Side-chain substitutions in a nanobody against the toxin YoeB

A phenylalanine on a loop of the bacterial toxin YoeB is the landmark of the site considered here, with side chains from both CDR2 and CDR3 of a nanobody gathered against it. All structures and effects on binding described below come from a structure prediction model, so they are plausible estimates rather than measurements.

The target sequence is: MEIFLTEEFQKRYQELPKTIQRKAEKRENLFHQNPFHPSLHTEKIEPKGKEVWSFRIDKRYRIFFRFIDGGKTLFLTVGPHDWIYKIRF

The starting nanobody is: EVQLLESGGGEVQPGGSLRLSCAASGFTLSSYIMSWYRQAPGKQREWVSVILKSGITVYAESVKGRFTISRDNAKNTLYLQMSSLRAEDTAVYYCAKLGDDDGHVEPDYWGQGTLVTVKP

Predicted complex (target, then binder):
Amino acid sequence: MEIFLTEEFQKRYQELPKTIQRKAEKRENLFHQNPFHPSLHTEKIEPKGKEVWSFRIDKRYRIFFRFIDGGKTLFLTVGPHDWIYKIRF
Amino acid sequence: EVQLLESGGGEVQPGGSLRLSCAASGFTLSSYIMSWYRQAPGKQREWVSVILKSGITVYAESVKGRFTISRDNAKNTLYLQMSSLRAEDTAVYYCAKLGDDDGHVEPDYWGQGTLVTVKP
């Protein structure tokens, strides 16, 4: 699957601690193997109309993303786990 | 009762093609995320492809460009068209229905599988 990064994702990613960036790389590799791998805890954030998902980097951080046509994936942002309940797109 | 029945497996030579079918009953297939997985002897079950409710399809890198997931909503049937088959594609192929009742998406029903053997 082909992954694209937004400007916001790249900016917030650079702001993460280096240890979290290294974890994110490993989780992104797992996501590439199976976006629904159980350990990722992939969730649909807004079931109606928004088509936004997240997967877990660790217990503190998640990557927020969207599947798009052509077998592509768009990474929207990365942030704290509790953004599942707060973030709007 | 939810049931998934795979068929279409068999023996094929390298470079050959097969079409797998998964007949679904007990639910409307287009209302759920559907996926194909496979398990080679002695290995963990691995994801192959997914089709979302919207019809968007996603593939594992190892099968991209060679396999096509599709569905026929009138027949309530999921398909996997496999081409350019390699020895590494030898596995039992499973159809899976993904559940999302609590927001956490994961397979909740599996078929019994259909064996694909790519002979040297």
């Amino acid at each position: 699957m082909e992954i694209f990064l937004t400007e916001e994702f790249q900016k917030r990613y650079q702001e993460l601690p280096k240890t979290i960036q290294r974890k994110a790389e490993k989780r992104e590799n797992l996501f590439h193997q199976n976006p629904f791998h159980p350990s990722l805890h992939t969730e649909k954030i807004e079931p109606k109309g928004k088509e936004v998902w997240s997967f877990r980097i660790d217990k503190r951080y998640r990557i927020f993303f969207r599947f798009i046509d052509g077998g592509k994936t768009l990474f929207l942002t990365v942030g704290p786990h509790d953004w599942i309940y707060k973030i709007r797109f | 009762e939810v049931q998934l029945l795979e068929s279409g497996g068999g023996e094929v030579q390298p470079g050959g093609s097969l079409r797998l079918s998964c007949a679904a009953s007990g639910f409307t297939l287009s209302s759920y995320i559907m996926s194909w997985y496979r398990q080679a002897p002695g290995k963990q079950r691995e994801w192959v492809s997914v089709i979302l409710k919207s019809g968007i399809t996603v593939y594992a890198e190892s099968v991209k460009g060679r396999f096509t997931i599709s569905r026929d909503n009138a027949k309530n049937t999921l398909y996997l068209q496999m081409s350019s088959l390699r020895a590494e594609d030898t596995a039992v192929y499973y159809c899976a229905k993904l559940g999302d009742d609590d927001g956490h998406v994961e397979p909740d029903y599996w078929g019994q599988g259909t064996l694909v053997t790519v002979k040297p």

Residues are numbered sequentially along each chain, not by an antibody scheme. That phenylalanine, target F36, meets binder V50, L98 and V105. In the binder's CDR2, L52, I56 and V58 together cover target M1, F67 and I68. In CDR3, H104 rests on target H41, while the backbones of G103 and V105 hydrogen-bond to those of target K44 and T42. Binder I33 and V105 touch target W53. From the framework, W47 lies along target Q33, N34 and P35, and E61 hydrogen-bonds to the backbone of target M1.

Each design makes a substitution in the reference, meaning the best design so far, and is compared with it. The starting nanobody is the first reference.

L98K, in CDR3, is predicted to reduce binding. The leucine lies against target F36, whereas with lysine the model finds no reliable placement for the binder. A charged amine is probably a poor substitute for a branched hydrocarbon beside this ring, and L98 stays.

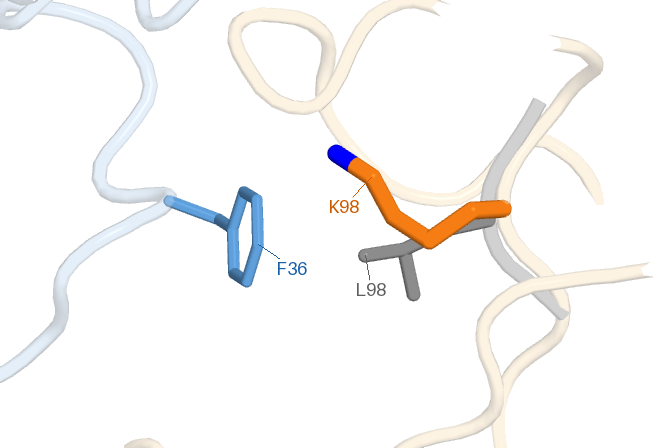
L98K beside target F36, with the variant laid onto the earlier design's pose, the old side chain in gray, the new one in orange and the target residue in blue. Here and below, any dashes link polar atoms that lie close in one sampled model; the discussion ignores those that don't recur across predictions.

H104P, also in CDR3, leaves the binder's modelled hold on the target looser. The histidine rests on target H41, and the proline variant yields no trustworthy complex. Proline removes the imidazole ring and constrains the backbone just where it pairs with the target, and either effect could be responsible.

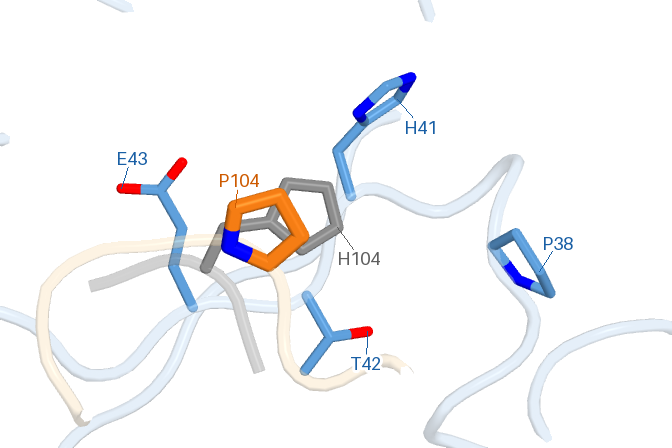
H104P with target P38, H41, T42 and E43.

V58I, in CDR2, produces much tighter predicted binding. Isoleucine contacts the same target residues as valine, M1 and F67, and elsewhere binder E106 gains a contact with target P38. The extra carbon may improve the fit against these nonpolar side chains, though such similar contacts do not fully explain so large a gain. This design becomes the reference.

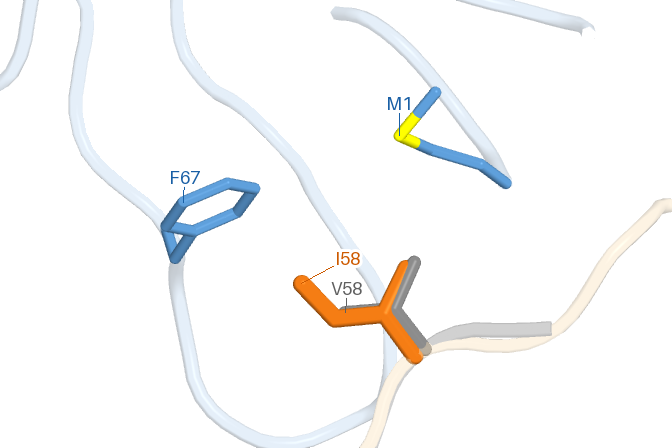
V58I with target M1 and F67.

V50M, in CDR2, is expected to reduce binding sharply. Valine sits against target F36, but the methionine variant cannot be placed with confidence. Both side chains are hydrophobic, so the likely difficulty is shape, with a long, flexible chain entering a space suited to a short, branched one.

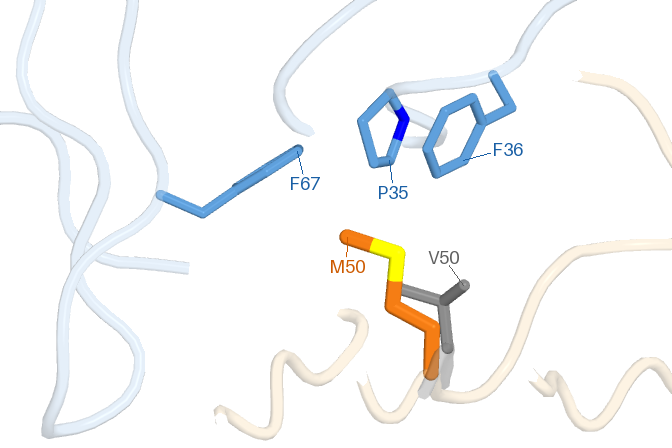
V50M with target P35, F36 and F67.

I56H, further along CDR2, loosens the predicted hold. In the reference, isoleucine lies across target I68 and D69, and histidine exchanges that packing for a hydrogen bond to D69. A polar group must give up water to form such a bond, so the net return may be too small to pay for the lost packing.

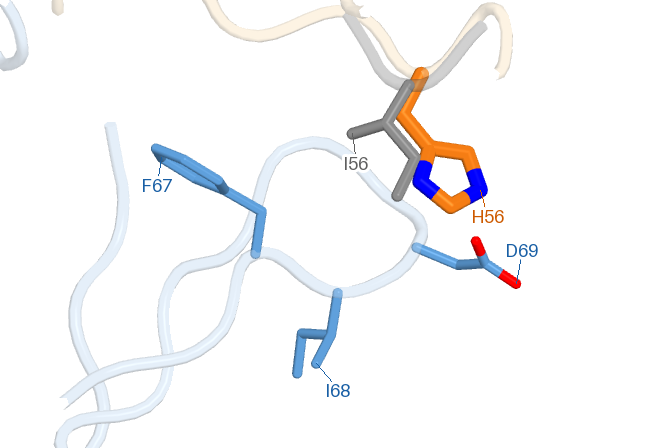
I56H with target F67, I68 and D69.

I58T produces about the same computed binding as the reference. Where isoleucine presses on target M1 and F67, threonine only grazes them, along with target G71 and K72. Contacts also lapse between binder W47 and target Q33, binder L52 and target F36, and binder I56 and target I68. These losses do not explain an even result. Threonine shares isoleucine's branching at the beta carbon, but so does valine, which fares much worse than isoleucine, so branching cannot be the whole story. The reference keeps I58.

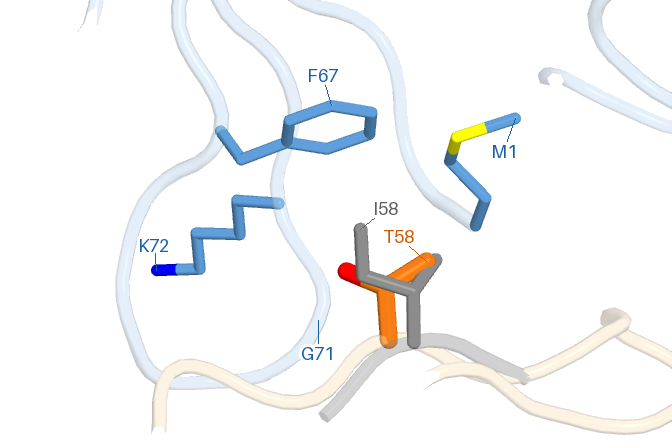
I58T with target M1, F67, G71 and K72.

I58N is predicted to reduce binding greatly. Isoleucine's packing against target M1 and F67 gives way to a complex whose arrangement is uncertain. Asparagine is close to isoleucine in size, but its amide is strongly polar and, unlike threonine, it has no methyl group to offer this nonpolar patch, which may account for the difference.

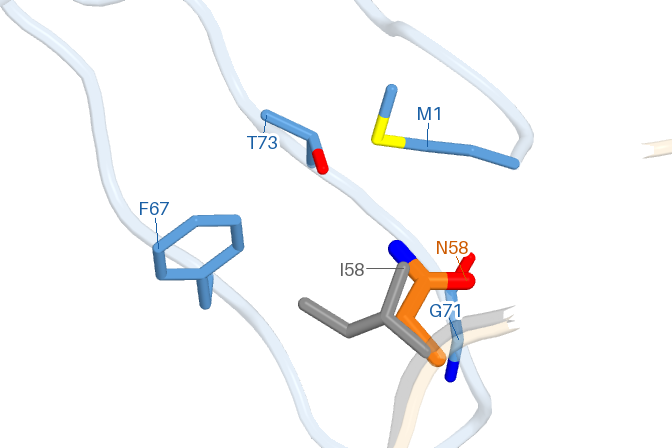
I58N, laid onto the earlier design's pose, with target M1, F67, G71 and T73.

I58D leaves the modelled hold far looser. No dependable pose emerges to compare with isoleucine's seat on target M1 and F67. Aspartate would put a negative charge against methionine and phenylalanine side chains, which presumably cannot make up for the water a carboxylate must shed.

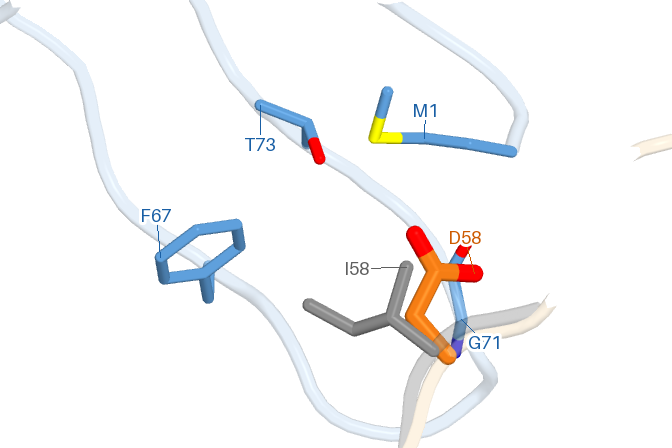
I58D, laid onto the earlier design's pose, with target M1, F67, G71 and T73.

I58W produces much weaker predicted binding. Tryptophan might in principle suit target M1 and F67 as isoleucine does, yet the model cannot settle on a complex. The indole is probably too bulky, which suggests that this position limits size as well as polarity.

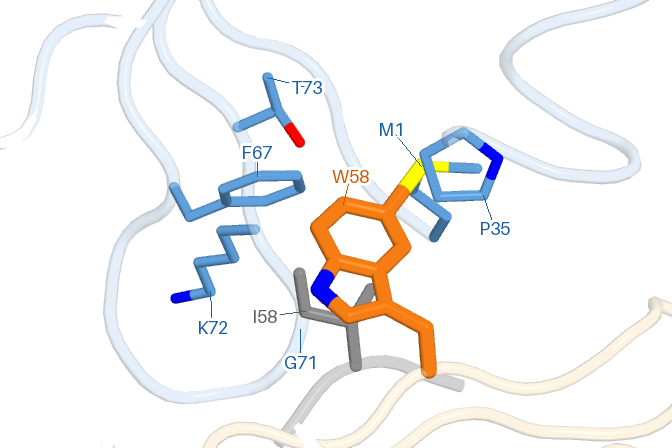
I58W with target M1, P35, F67, G71, K72 and T73.

L98F, back in CDR3, is computed to reduce binding severely. Phenylalanine still touches target F36, as leucine does, and binder D101 gains a salt bridge with target K44. However, binder I33 and L52 both lose contact with target F36, and binder Y37 loses its hydrogen bond to target N34. The larger ring appears to keep its own contact at the expense of its neighbours, so a substitution is best judged across the whole interface.

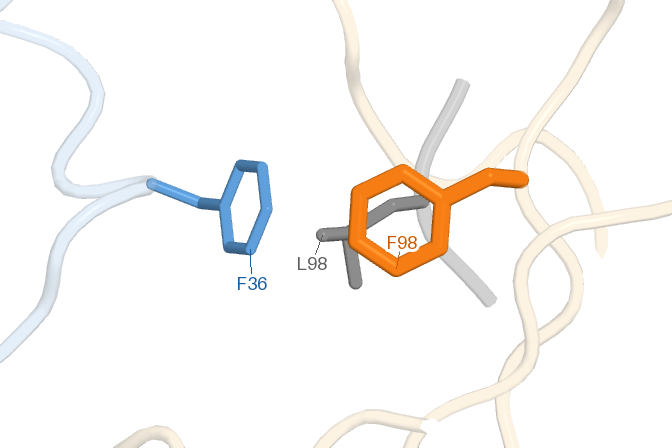
L98F with target F36.

G103E, in CDR3, makes the expected hold looser. In the reference, glycine lightly brushes target T42, E43 and K44, while glutamate retains only a faint contact with E43. Bringing like charges together may be unfavorable, and the loop may also need the backbone freedom that glycine allows.

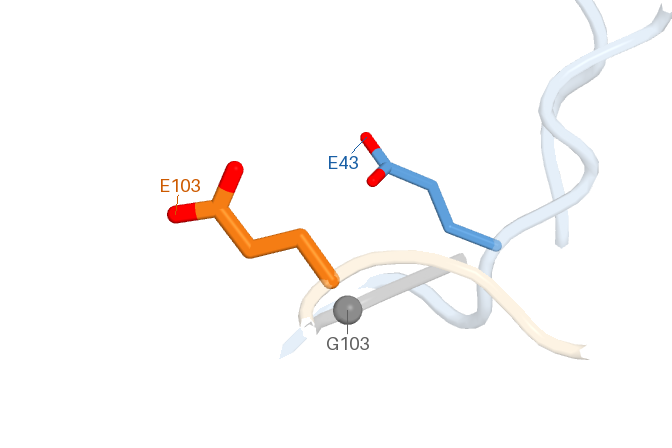
G103E with target E43.

D101I, in the same loop, produces far tighter predicted binding. Neither the aspartate nor the isoleucine makes a consistent contact with the target, so the contacts do not explain the gain. Removing a charge or changing the loop's preferred shape could matter, but both ideas are conjecture. The reference now carries V58I/D101I.

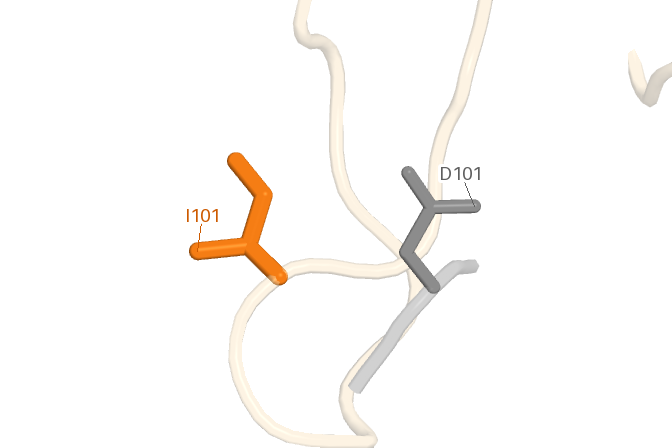
D101I, with the old binder laid onto the new pose and no target residue close enough to be drawn.

H104N is predicted to reduce binding relative to this new reference. Asparagine keeps histidine's contact with target H41 and adds a hydrogen bond to it. Taken with the proline result, this suggests that the broad histidine ring supplies something against H41 that a small amide does not, even with an extra bond.

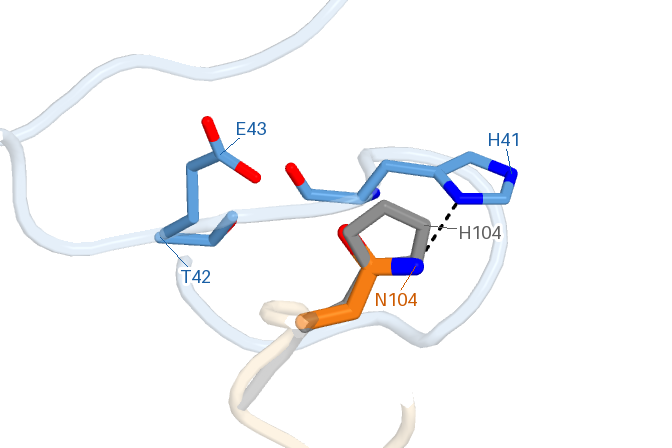
H104N with target H41, T42 and E43.

P107V, late in CDR3, leaves the modelled hold about as it was. Proline only skims target F36, valine has no lasting target contact, and binder Y37 picks up packing against target N34. The proline's glancing contact seems to contribute little, and the reference is unchanged.

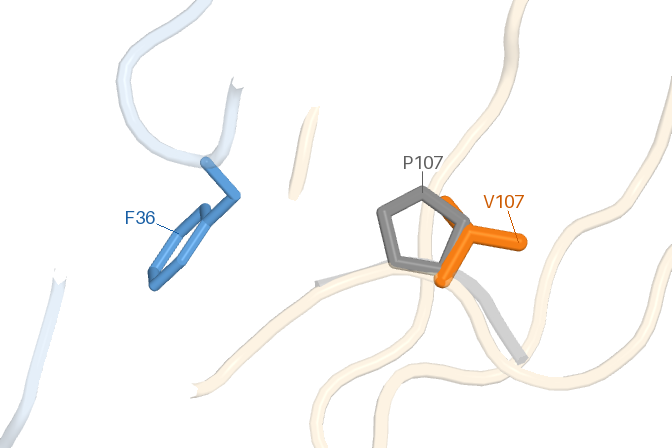
P107V with target F36.

E106Q, one position earlier, produces essentially unaltered predicted binding. Glutamine leans on target P38 just as glutamate does, and binder Y37 again gains packing against target N34. The two side chains are nearly the same shape, so the contact probably does not depend on charge. The reference keeps E106.

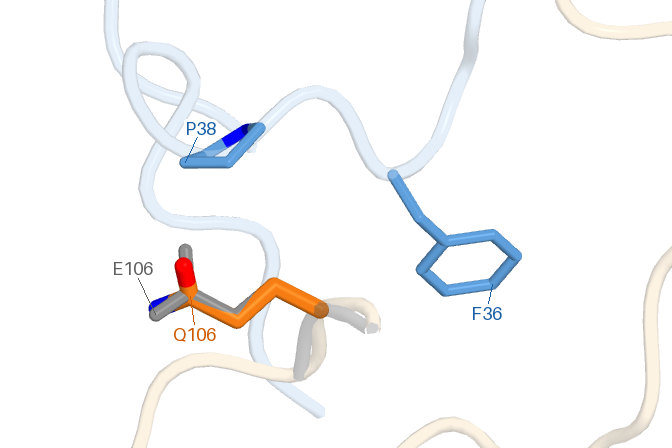
E106Q with target F36 and P38.

V105W, in CDR3, is expected to reduce binding. Like valine, tryptophan contacts target F36 and W53 and keeps the backbone hydrogen bond with target T42. With the partners unchanged, the contacts give no clear reason, although fitting an indole against two aromatic side chains may cause crowding.

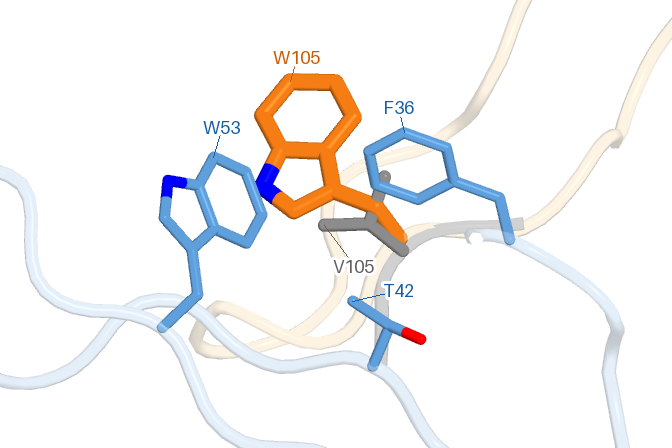
V105W with target F36, T42 and W53.

V50Y, in CDR2, leaves the predicted hold much looser. Valine contacts target F36, while tyrosine extends over target N34, P35 and F36 and hydrogen-bonds to N34. Meanwhile, binder I58 loses its contact with target M1. As with methionine, the likely cause is excess size, which here may nudge CDR2 out of position.

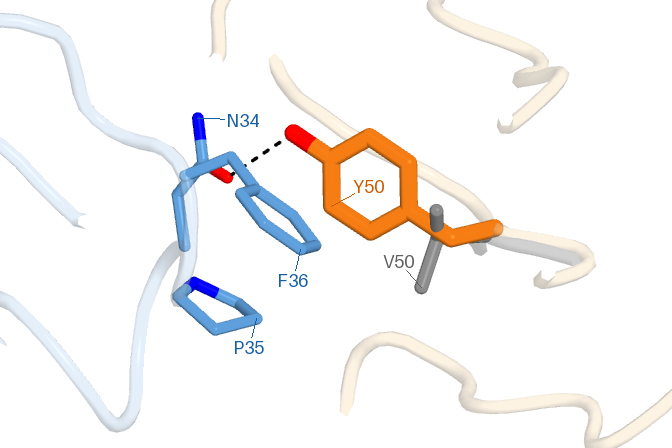
V50Y with target N34, P35 and F36.

S54N, also in CDR2, produces no appreciable change in computed binding. Serine has no regular partner on the target, and asparagine only just reaches target E51. The position seems to lie at the rim, where either small polar side chain serves, and S54 is retained.

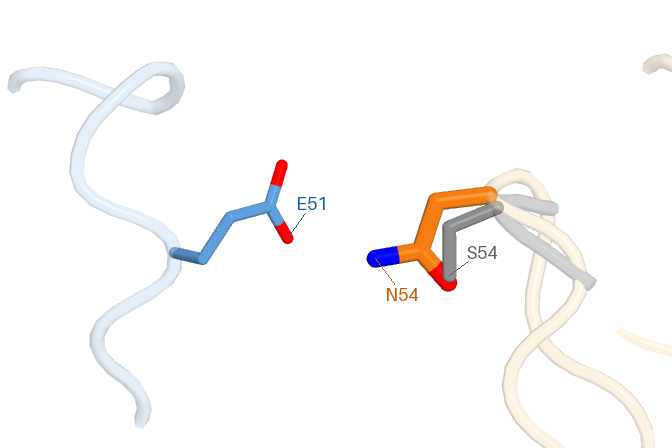
S54N with target E51.

The best design overall is V58I/D101I, which is predicted to bind far better than the starting nanobody and has a confidently modelled interface.

Its sequence is: EVQLLESGGGEVQPGGSLRLSCAASGFTLSSYIMSWYRQAPGKQREWVSVILKSGITIYAESVKGRFTISRDNAKNTLYLQMSSLRAEDTAVYYCAKLGDIDGHVEPDYWGQGTLVTVKP

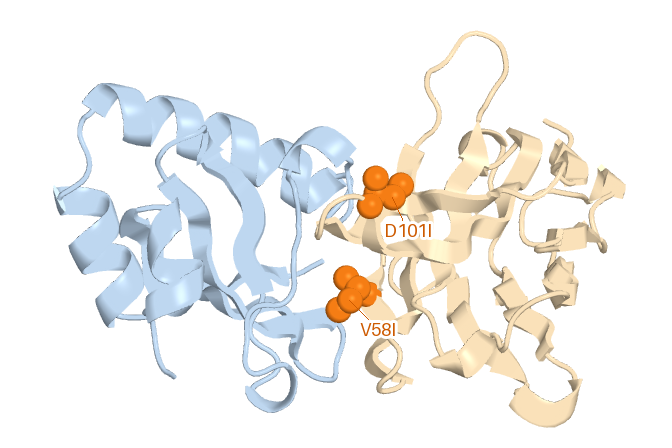
The whole final complex, with the target in pale blue, the binder in pale orange and the side chains of V58I/D101I as orange spheres.

Against YoeB, the predictions favor a close-fitting set of aliphatic side chains around target F36, supplied by binder I33, V50, L52, L98 and V105. Valine is preferred to the larger residues tried at 50 and 105, and leucine to lysine or phenylalanine at 98. The neighbouring patch, formed by target M1, F67 and I68, is best served by isoleucine at binder positions 56 and 58. Threonine is tolerated at 58, but valine, asparagine, aspartate and tryptophan all fall well behind.

Around this core, the favored design keeps binder W47 along target Q33 to P35, binder H104 against target H41 and a glycine at binder position 103. Hydrogen bonds link binder Y37 to target N34, binder Y59 and E61 to the backbone of target M1, and the backbone of binder V105 to that of target T42. Binder positions 54, 106 and 107 accept the modest changes tried, and 101 strongly prefers isoleucine to aspartate despite having no steady target contact. The predictions advise against adding bulk around target F36, placing charge against the nonpolar patches, and giving up a well-fitted side chain for the sake of a new hydrogen bond.